The target is the UPF0125 protein Lade_1434 from Legionella.

Target sequence: MLQVEVIYISQDQRIFHKKLTCPVESTVREVIILSGLYNRHPETKEFAVGIFSKPANLDDPVKQGDRIEVYRPLLIDPKESRRQRAKKKTSVGLSR

Starting nanobody, numbered sequentially along the chain: QVQLQESGGGLVQAGGSLRLSCAASGSISSFDVMGWYRQAPGKQRELVAVIILGKILYADSVKGRFTISRDNAKNTVYLQMDSLRPEDTAVYYCNAIDSDPPGGEYWGQGTQVTVSS

Predicted structure:
């Protein structure tokens, strides 16, 4: 079993911080699901992730002691963001 | 709302077998996670086996002895426990997670497994 943690800071600056154990073959995505982050903060389903402040992929394996970080997307511009929502297109997240 | 109903626990001698079942019912018909945790007296709840996004994962302590399986049509997860040891004695909890909004995390009431030496 690996000991890992998941961290997310929401727009209102509240901190989700969960320490959990997971099986050795777990990926970042699986750990985030097990942590309950997607249930508590549904907006995070499409957000970029990192490990120790470096970009990571959701399908990357986790290692003992990993700190998984979920990042709010960089806002391009309030005007551009409103246009993207009005079109109802899936946002392609900013590159990591 | 979702309800999880566990069955199959009981008293068994070391080296014996039990099969646990957990059926999910209610308004949610699919789950990203179904699996089993256990809690022995005075210990923290620990993961035993989980099916997550179709991938099967086991705690090291049960690999080769326990087998998890799932019937997606019935939203039911099973735990076949073979070669049971006294240290497997615990309350076993079914867990299910639907991570798609509105989603939710659900737990069963627990079923006692007691393995006598």
């Amino acid at each position: 079993m690996l000991q890992v943690e998941v961290i997310y800071i929401s727009q209102d600056q509240r901190i989700f911080h969960k320490k959990l154990t997971c099986p050795v073959e777990s990926t970042v995505r699986e750990v985030i699901i097990l942590s309950g982050l997607y249930n508590r903060h549904p907006e995070t389903k499409e957000f970029a992730v990192g490990i120790f402040s470096k970009p990571a992929n959701l399908d990357d394996p986790v290692k003992q002691g990993d700190r998984i970080e979920v990042y709010r997307p960089l806002l391009i511009d309030p005007k551009e963001s409103r246009r993207q929502r009005a079109k109802k297109k899936t946002s392609v997240g900013l590159s990591r | 709302q979702v309800q999880l109903q566990e069955s199959g626990g009981g008293l068994v001698q070391a080296g014996g077998s039990l099969r646990l079942s957990c059926a999910a019912s209610g308004s949610i018909s699919s789950f990203d996670v179904m699996g089993w945790y256990r809690q022995a007296p005075g210990k923290q709840r620990e993961l035993v086996a989980v099916i997550i996004l179709g991938k099967i994962l086991y705690a090291d302590s049960v690999k080769g002895r326990f087998t998890i399986s799932r019937d997606n049509a019935k939203n039911t997860v099973y735990l076949q426990m073979d070669s049971l040891r006294p240290e497997d004695t615990a309350v076993y909890y079914c867990n299910a997670i639907d991570s798609d909004p509105p989603g939710g995390e659900y737990w069963g009431q627990g079923t006692q497994v007691t393995v006598s030496s």

All structures and outcomes here come from prediction rather than measurement, and real binding may differ.

## Variant 1: I52T/I97T

I52T/I97T comes out far behind the starting design in the prediction. Originally, Ile52 in CDR2 rests against the target's helical residues Glu30, Ile33 and Leu34, and Ile97 in CDR3 also meets Leu34. The variant has no reliable placement, perhaps because the smaller, polar threonines cover this largely hydrophobic patch poorly.

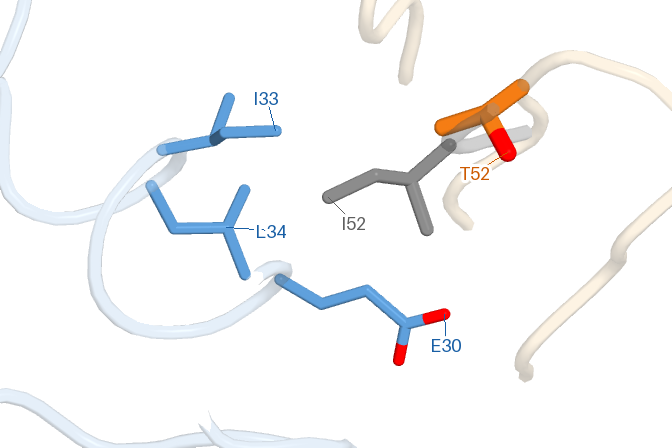
I52T is overlaid on the earlier pose near target Glu30, Ile33 and Leu34, with the old side chain gray, the new orange and the target blue. Only one of the repeated predictions is pictured each time, with dashes for its possible hydrogen bonds; the text counts only contacts that most of the models share.

## Variant 2: D100I/G103L

D100I/G103L, both in CDR3, is predicted to be severely damaging to the starting design. Asp100 forms a salt bridge with target Lys45, which isoleucine cannot replace, while Gly103 grazes target Asn39. The variant's binding mode is uncertain, and either lost charge or added bulk could be responsible.

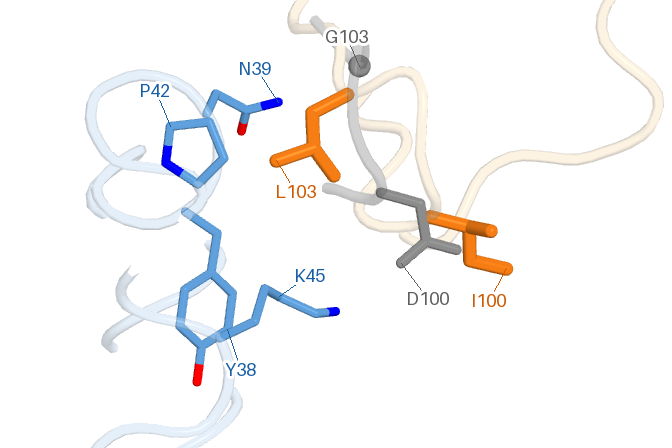
D100I/G103L is shown with target Tyr38, Asn39, Pro42 and Lys45.

## Variant 3: K55R/L57I

The CDR2 pair K55R/L57I underperforms the starting design in silico. Lys55 lies against target Glu30, forms a salt bridge with it and hydrogen-bonds to the backbone of target Glu25. Here Arg55 keeps only the salt bridge, which may explain the decline. Ile57 contacts target Pro23, as Leu57 does.

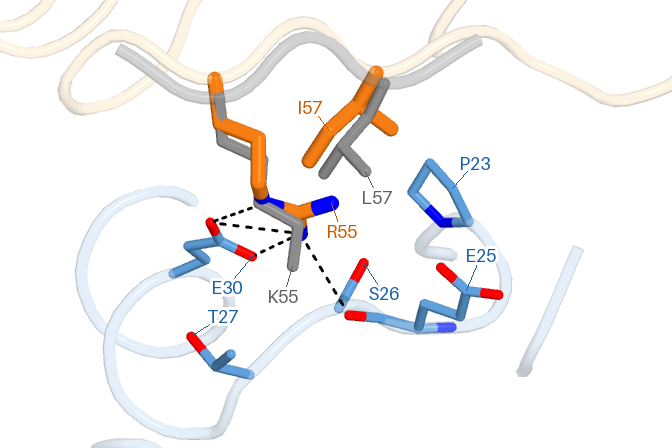
K55R/L57I appears beside target Pro23, Glu25 and Glu30.

## Variant 4: K55N/S99W

K55N/S99W is expected to hurt the starting design badly, and yields no dependable pose. Asparagine lacks the charge for Lys55's salt bridge to target Glu30. In CDR3, bulky tryptophan replaces a serine that touches target Tyr38 and hydrogen-bonds to target Lys45. The two effects cannot be separated.

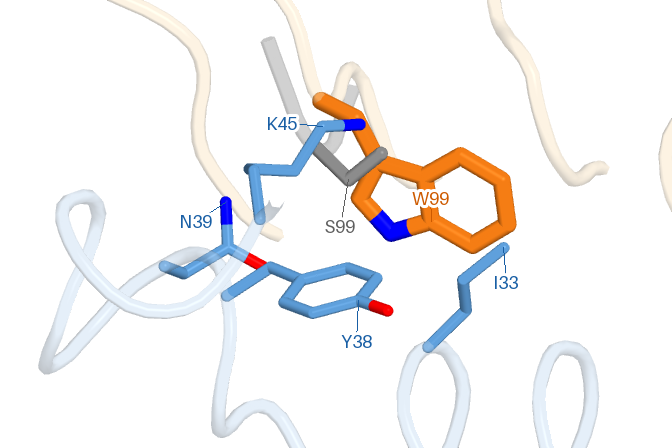
S99W is laid onto the earlier pose near target Ile33, Tyr38, Asn39 and Lys45.

## Variant 5: K55R

K55R alone comes out ahead in the prediction and becomes the best design so far. Arg55 retains lysine's packing and salt bridge with target Glu30 and its bond to the target's Glu25 backbone. The unchanged contacts do not explain the gain, though the broad guanidinium group may bridge both partners more easily. The comparison points to L57I as the liability in variant 3, possibly because its branching near the backbone alters local packing.

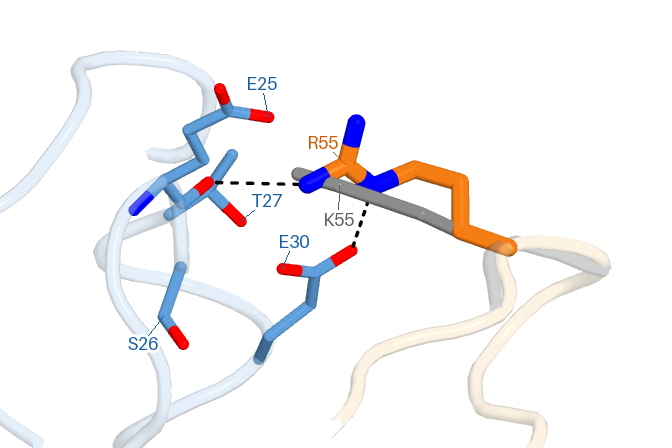
K55R is shown with target Glu25, Ser26, Thr27 and Glu30.

## Variant 6: R55W/D100Y

R55W/D100Y is predicted to destabilize the complex greatly relative to the K55R design. Neutral aromatics replace the binder's salt-bridge partners for target Glu30 and Lys45. No clear pose emerges, consistent with lost charge pairing, crowding or both.

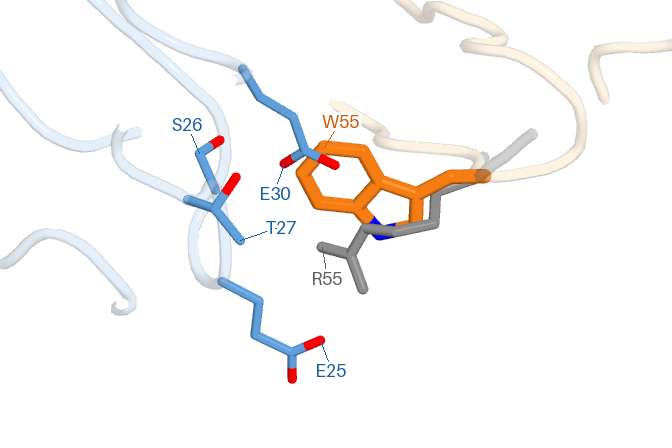
R55W is superimposed on the earlier pose beside target Glu25, Ser26, Thr27 and Glu30.

## Variant 7: G104S

G104S falls far behind the best design so far in the prediction. This CDR3 position only brushes target Asn39 with either residue, but the binder's Ser99 loses its packing against target Tyr38. Glycine allows backbone angles that other residues disfavor, so it may help shape the loop.

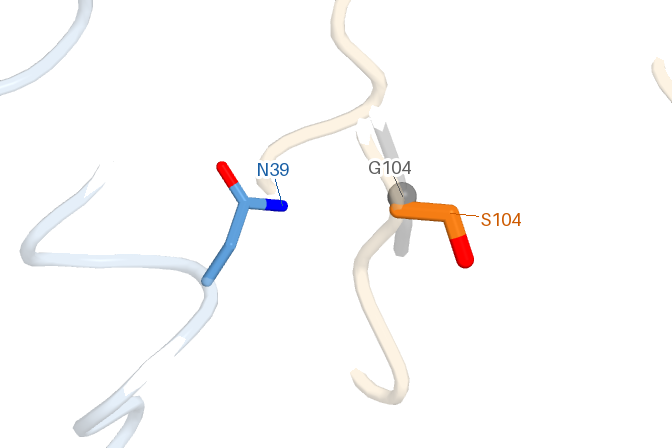
G104S appears next to target Asn39.

## Variant 8: I52K/L53A

In silico, I52K/L53A greatly underperforms the K55R design. Ile52 covers target Glu30, Ile33 and Leu34, while its CDR2 neighbor Leu53 leans on target Arg29 and Ile33. The variant cannot be placed reliably, plausibly because it puts a charge on a hydrophobic patch while trimming the adjacent packing.

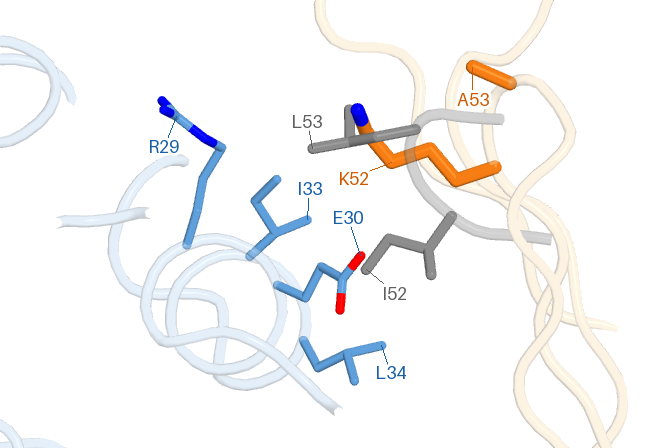
I52K/L53A is overlaid on the earlier pose with target Arg29, Glu30, Ile33 and Leu34.

## Variant 9: D98N/S99T

D98N/S99T is predicted to be advantageous, and both CDR3 substitutions join K55R in the best design so far. In the K55R design, Ser99 simply sits against target Tyr38. Thr99 keeps that contact and hydrogen-bonds to target Lys45 through both backbone and side chain.

Meanwhile, Asn98 loses Asp98's backbone hydrogen bond to target Asn39, and Val33 in CDR1 eases off target Leu34. The new bonds may outweigh these losses, but neither substitution is tested alone.

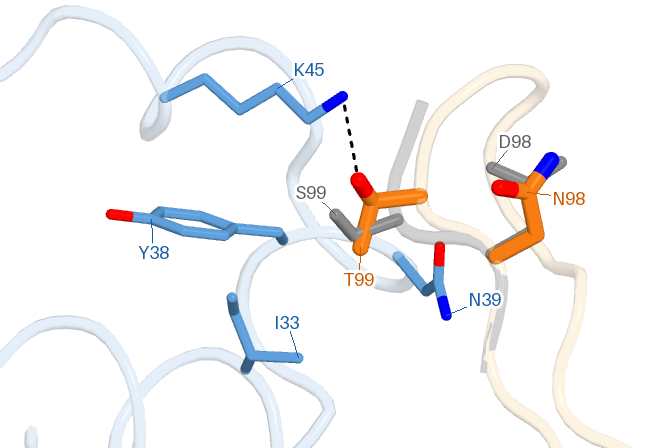
D98N/S99T is shown with target Ile33, Tyr38, Asn39 and Lys45.

## Variant 10: V33E/R55Y

Against the updated design, V33E/R55Y is expected to hurt severely, leaving the pose unresolved. Val33 only skims target Ile33 and Leu34, nonpolar neighbors that probably suit glutamate poorly. Tyrosine also cannot reproduce Arg55's salt bridge to target Glu30.

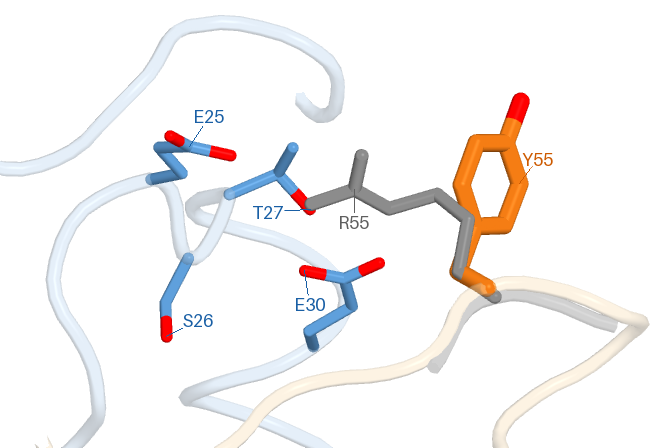
R55Y is laid onto the earlier pose near target Glu25, Ser26, Thr27 and Glu30.

## Variant 11: Y58F/D100S

Y58F/D100S outperforms the best design so far in silico, and both substitutions are carried forward. Position 58 in CDR2 has only marginal contact with target Pro23 before and after. Asp100 by now merely grazes target Lys45, as does Ser100, so no salt bridge is sacrificed. The binder's Asn98 gains a backbone hydrogen bond to target Asn39, suggesting an indirect benefit that could stem from either substitution.

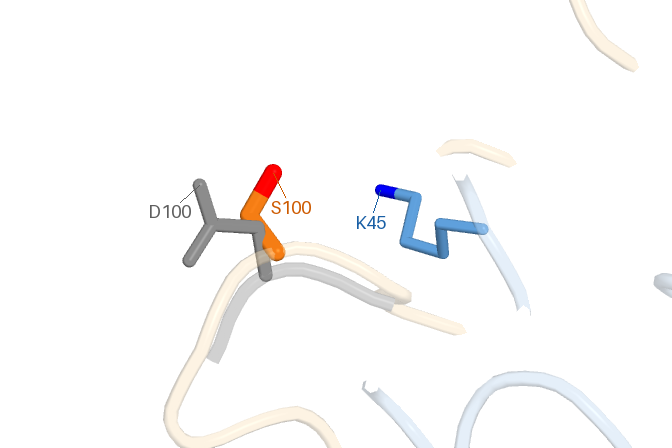
D100S appears beside target Lys45.

## Variant 12: I52H

I52H is predicted to be highly damaging to the best design so far. Ile52's packing against target Glu30, Ile33 and Leu34 gives way to an uncertain binding mode. This single substitution isolates position 52 and suggests that a flat, polar ring is a poor stand-in for an aliphatic side chain on this helix.

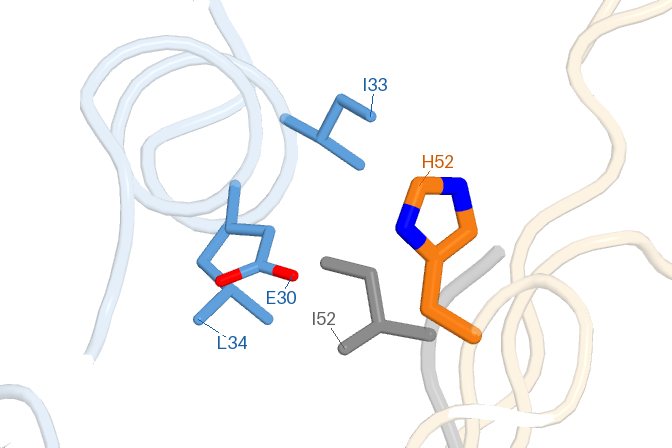
I52H is superimposed on the earlier pose with target Glu30, Ile33 and Leu34.

## Variant 13: I52K/I97L

With I52K/I97L, the nanobody comes out far behind the best design so far in the prediction. Both isoleucines contact target Leu34, and no trustworthy pose forms without them. A charge at binder position 52 may be enough to explain this, so whether Leu97 alone is tolerated stays open.

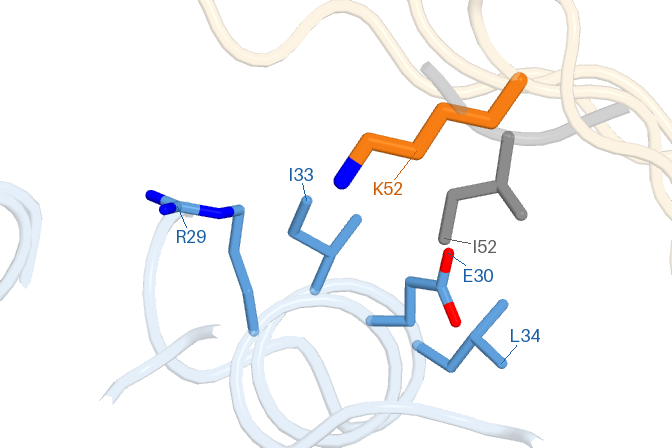
I52K is overlaid on the earlier pose near target Arg29, Glu30, Ile33 and Leu34.

## Variant 14: V33I/I97N

V33I/I97N underperforms the best design so far by a wide margin in silico. The binder's Ile33 settles against the target's Ile33, while position 97 trades packing on target Leu34 for a hydrogen bond to target Asn39.

Binder Leu47, Leu57 and Ser100 gain contacts with target Leu34, Glu30 and Lys45, respectively. However, Leu53 leaves target Arg29, and Thr99 loses its backbone bond to target Lys45. The added contacts apparently do not compensate for those lost.

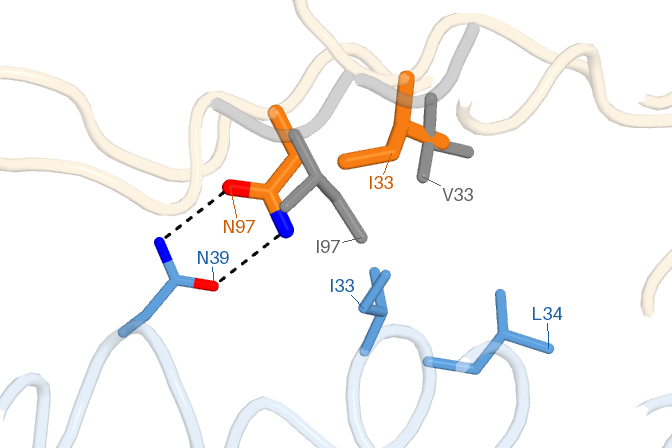
V33I/I97N is shown with target Ile33, Leu34 and Asn39.

## Variant 15: T99R

T99R is predicted to destabilize the complex sharply compared with the best design so far. Thr99 fits against target Tyr38 and hydrogen-bonds to target Lys45, whereas the variant has no convincing placement. Arginine may be too long for this site, and its charge could repel that lysine.

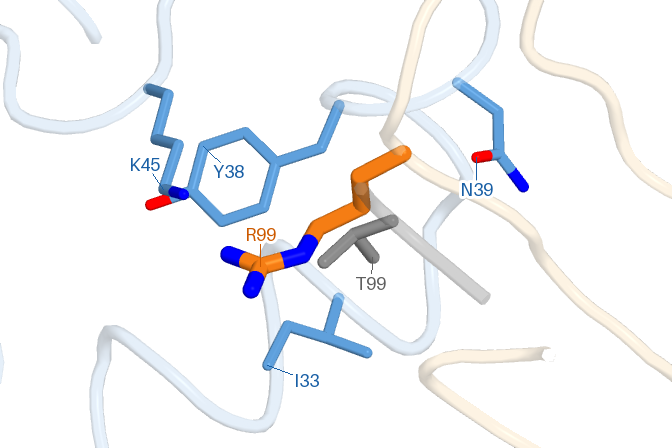
T99R is laid onto the earlier pose beside target Ile33, Tyr38, Asn39 and Lys45.

## Variant 16: F58K/I97G

F58K/I97G is expected to hurt the best design so far greatly. Lys58, like Phe58, hardly reaches target Pro23, while Gly97 gives up target Leu34 and makes no consistent contact. Binder Leu47 picks up that leucine, Leu57 shifts from target Pro23 to Ser26 and Glu30, and Leu53 loses target Arg29. The resemblance to variant 14 suggests that Ile97 holds the binder in register, although it is never changed alone.

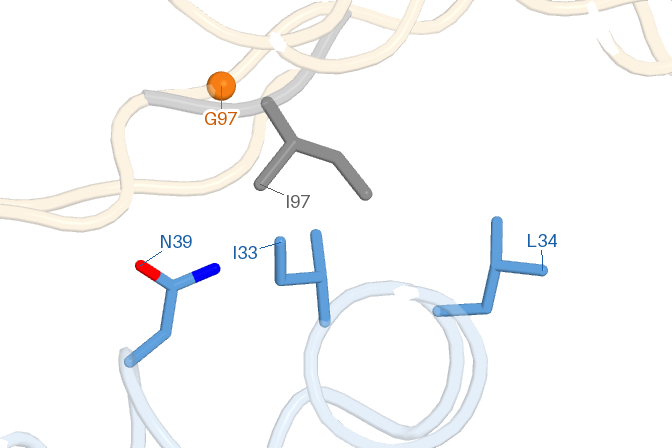
I97G appears with target Ile33, Leu34 and Asn39.

## What this target wants from a binder

The best design overall is variant 11, carrying K55R/Y58F/D98N/S99T/D100S. It comes out far ahead of the starting nanobody in the prediction, with a confidently modelled interface.

Final sequence: QVQLQESGGGLVQAGGSLRLSCAASGSISSFDVMGWYRQAPGKQRELVAVIILGRILFADSVKGRFTISRDNAKNTVYLQMDSLRPEDTAVYYCNAINTSPPGGEYWGQGTQVTVSS

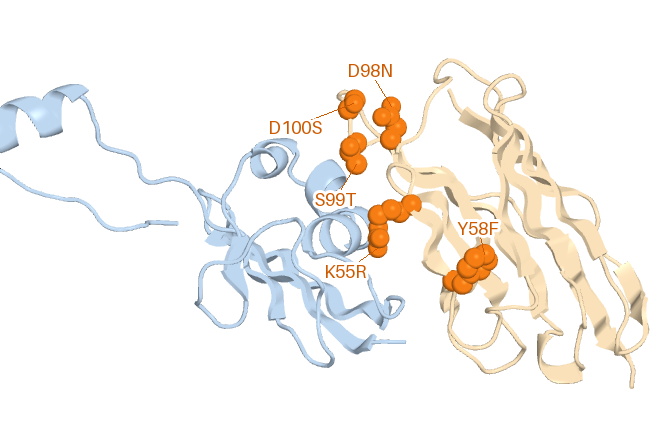
The whole final complex shows the target in pale blue, the binder in pale orange and the side chains that differ from the start as orange spheres.

The predictions favor aliphatic side chains against the target helix bearing Arg29, Glu30, Ile33 and Leu34, supplied by the binder's Ile52, Leu53 and Ile97. They prefer a long, positive residue at binder position 55, arginine over lysine, to link target Glu30 and the Glu25 backbone. At binder position 99, a small hydroxyl-bearing side chain suits target Tyr38 and Lys45, while the neighboring Asn98 backbone bonds to target Asn39.

Along the target's loops, binder Leu47 and Leu57 cover Pro23, binder Ala59 and Asp60 engage Met1, and binder Lys63 pairs with Glu25. Of these binder positions only 57 is varied, and leucine appears preferable to isoleucine.

The predictions also favor keeping the binder's Gly104, and do not require a negative charge at position 100. They argue against polar or charged residues at 52 and large ones at 99. On the weaker evidence of paired substitutions, they also disfavor removing the charge at 55 or the hydrophobic bulk at 53 and 97.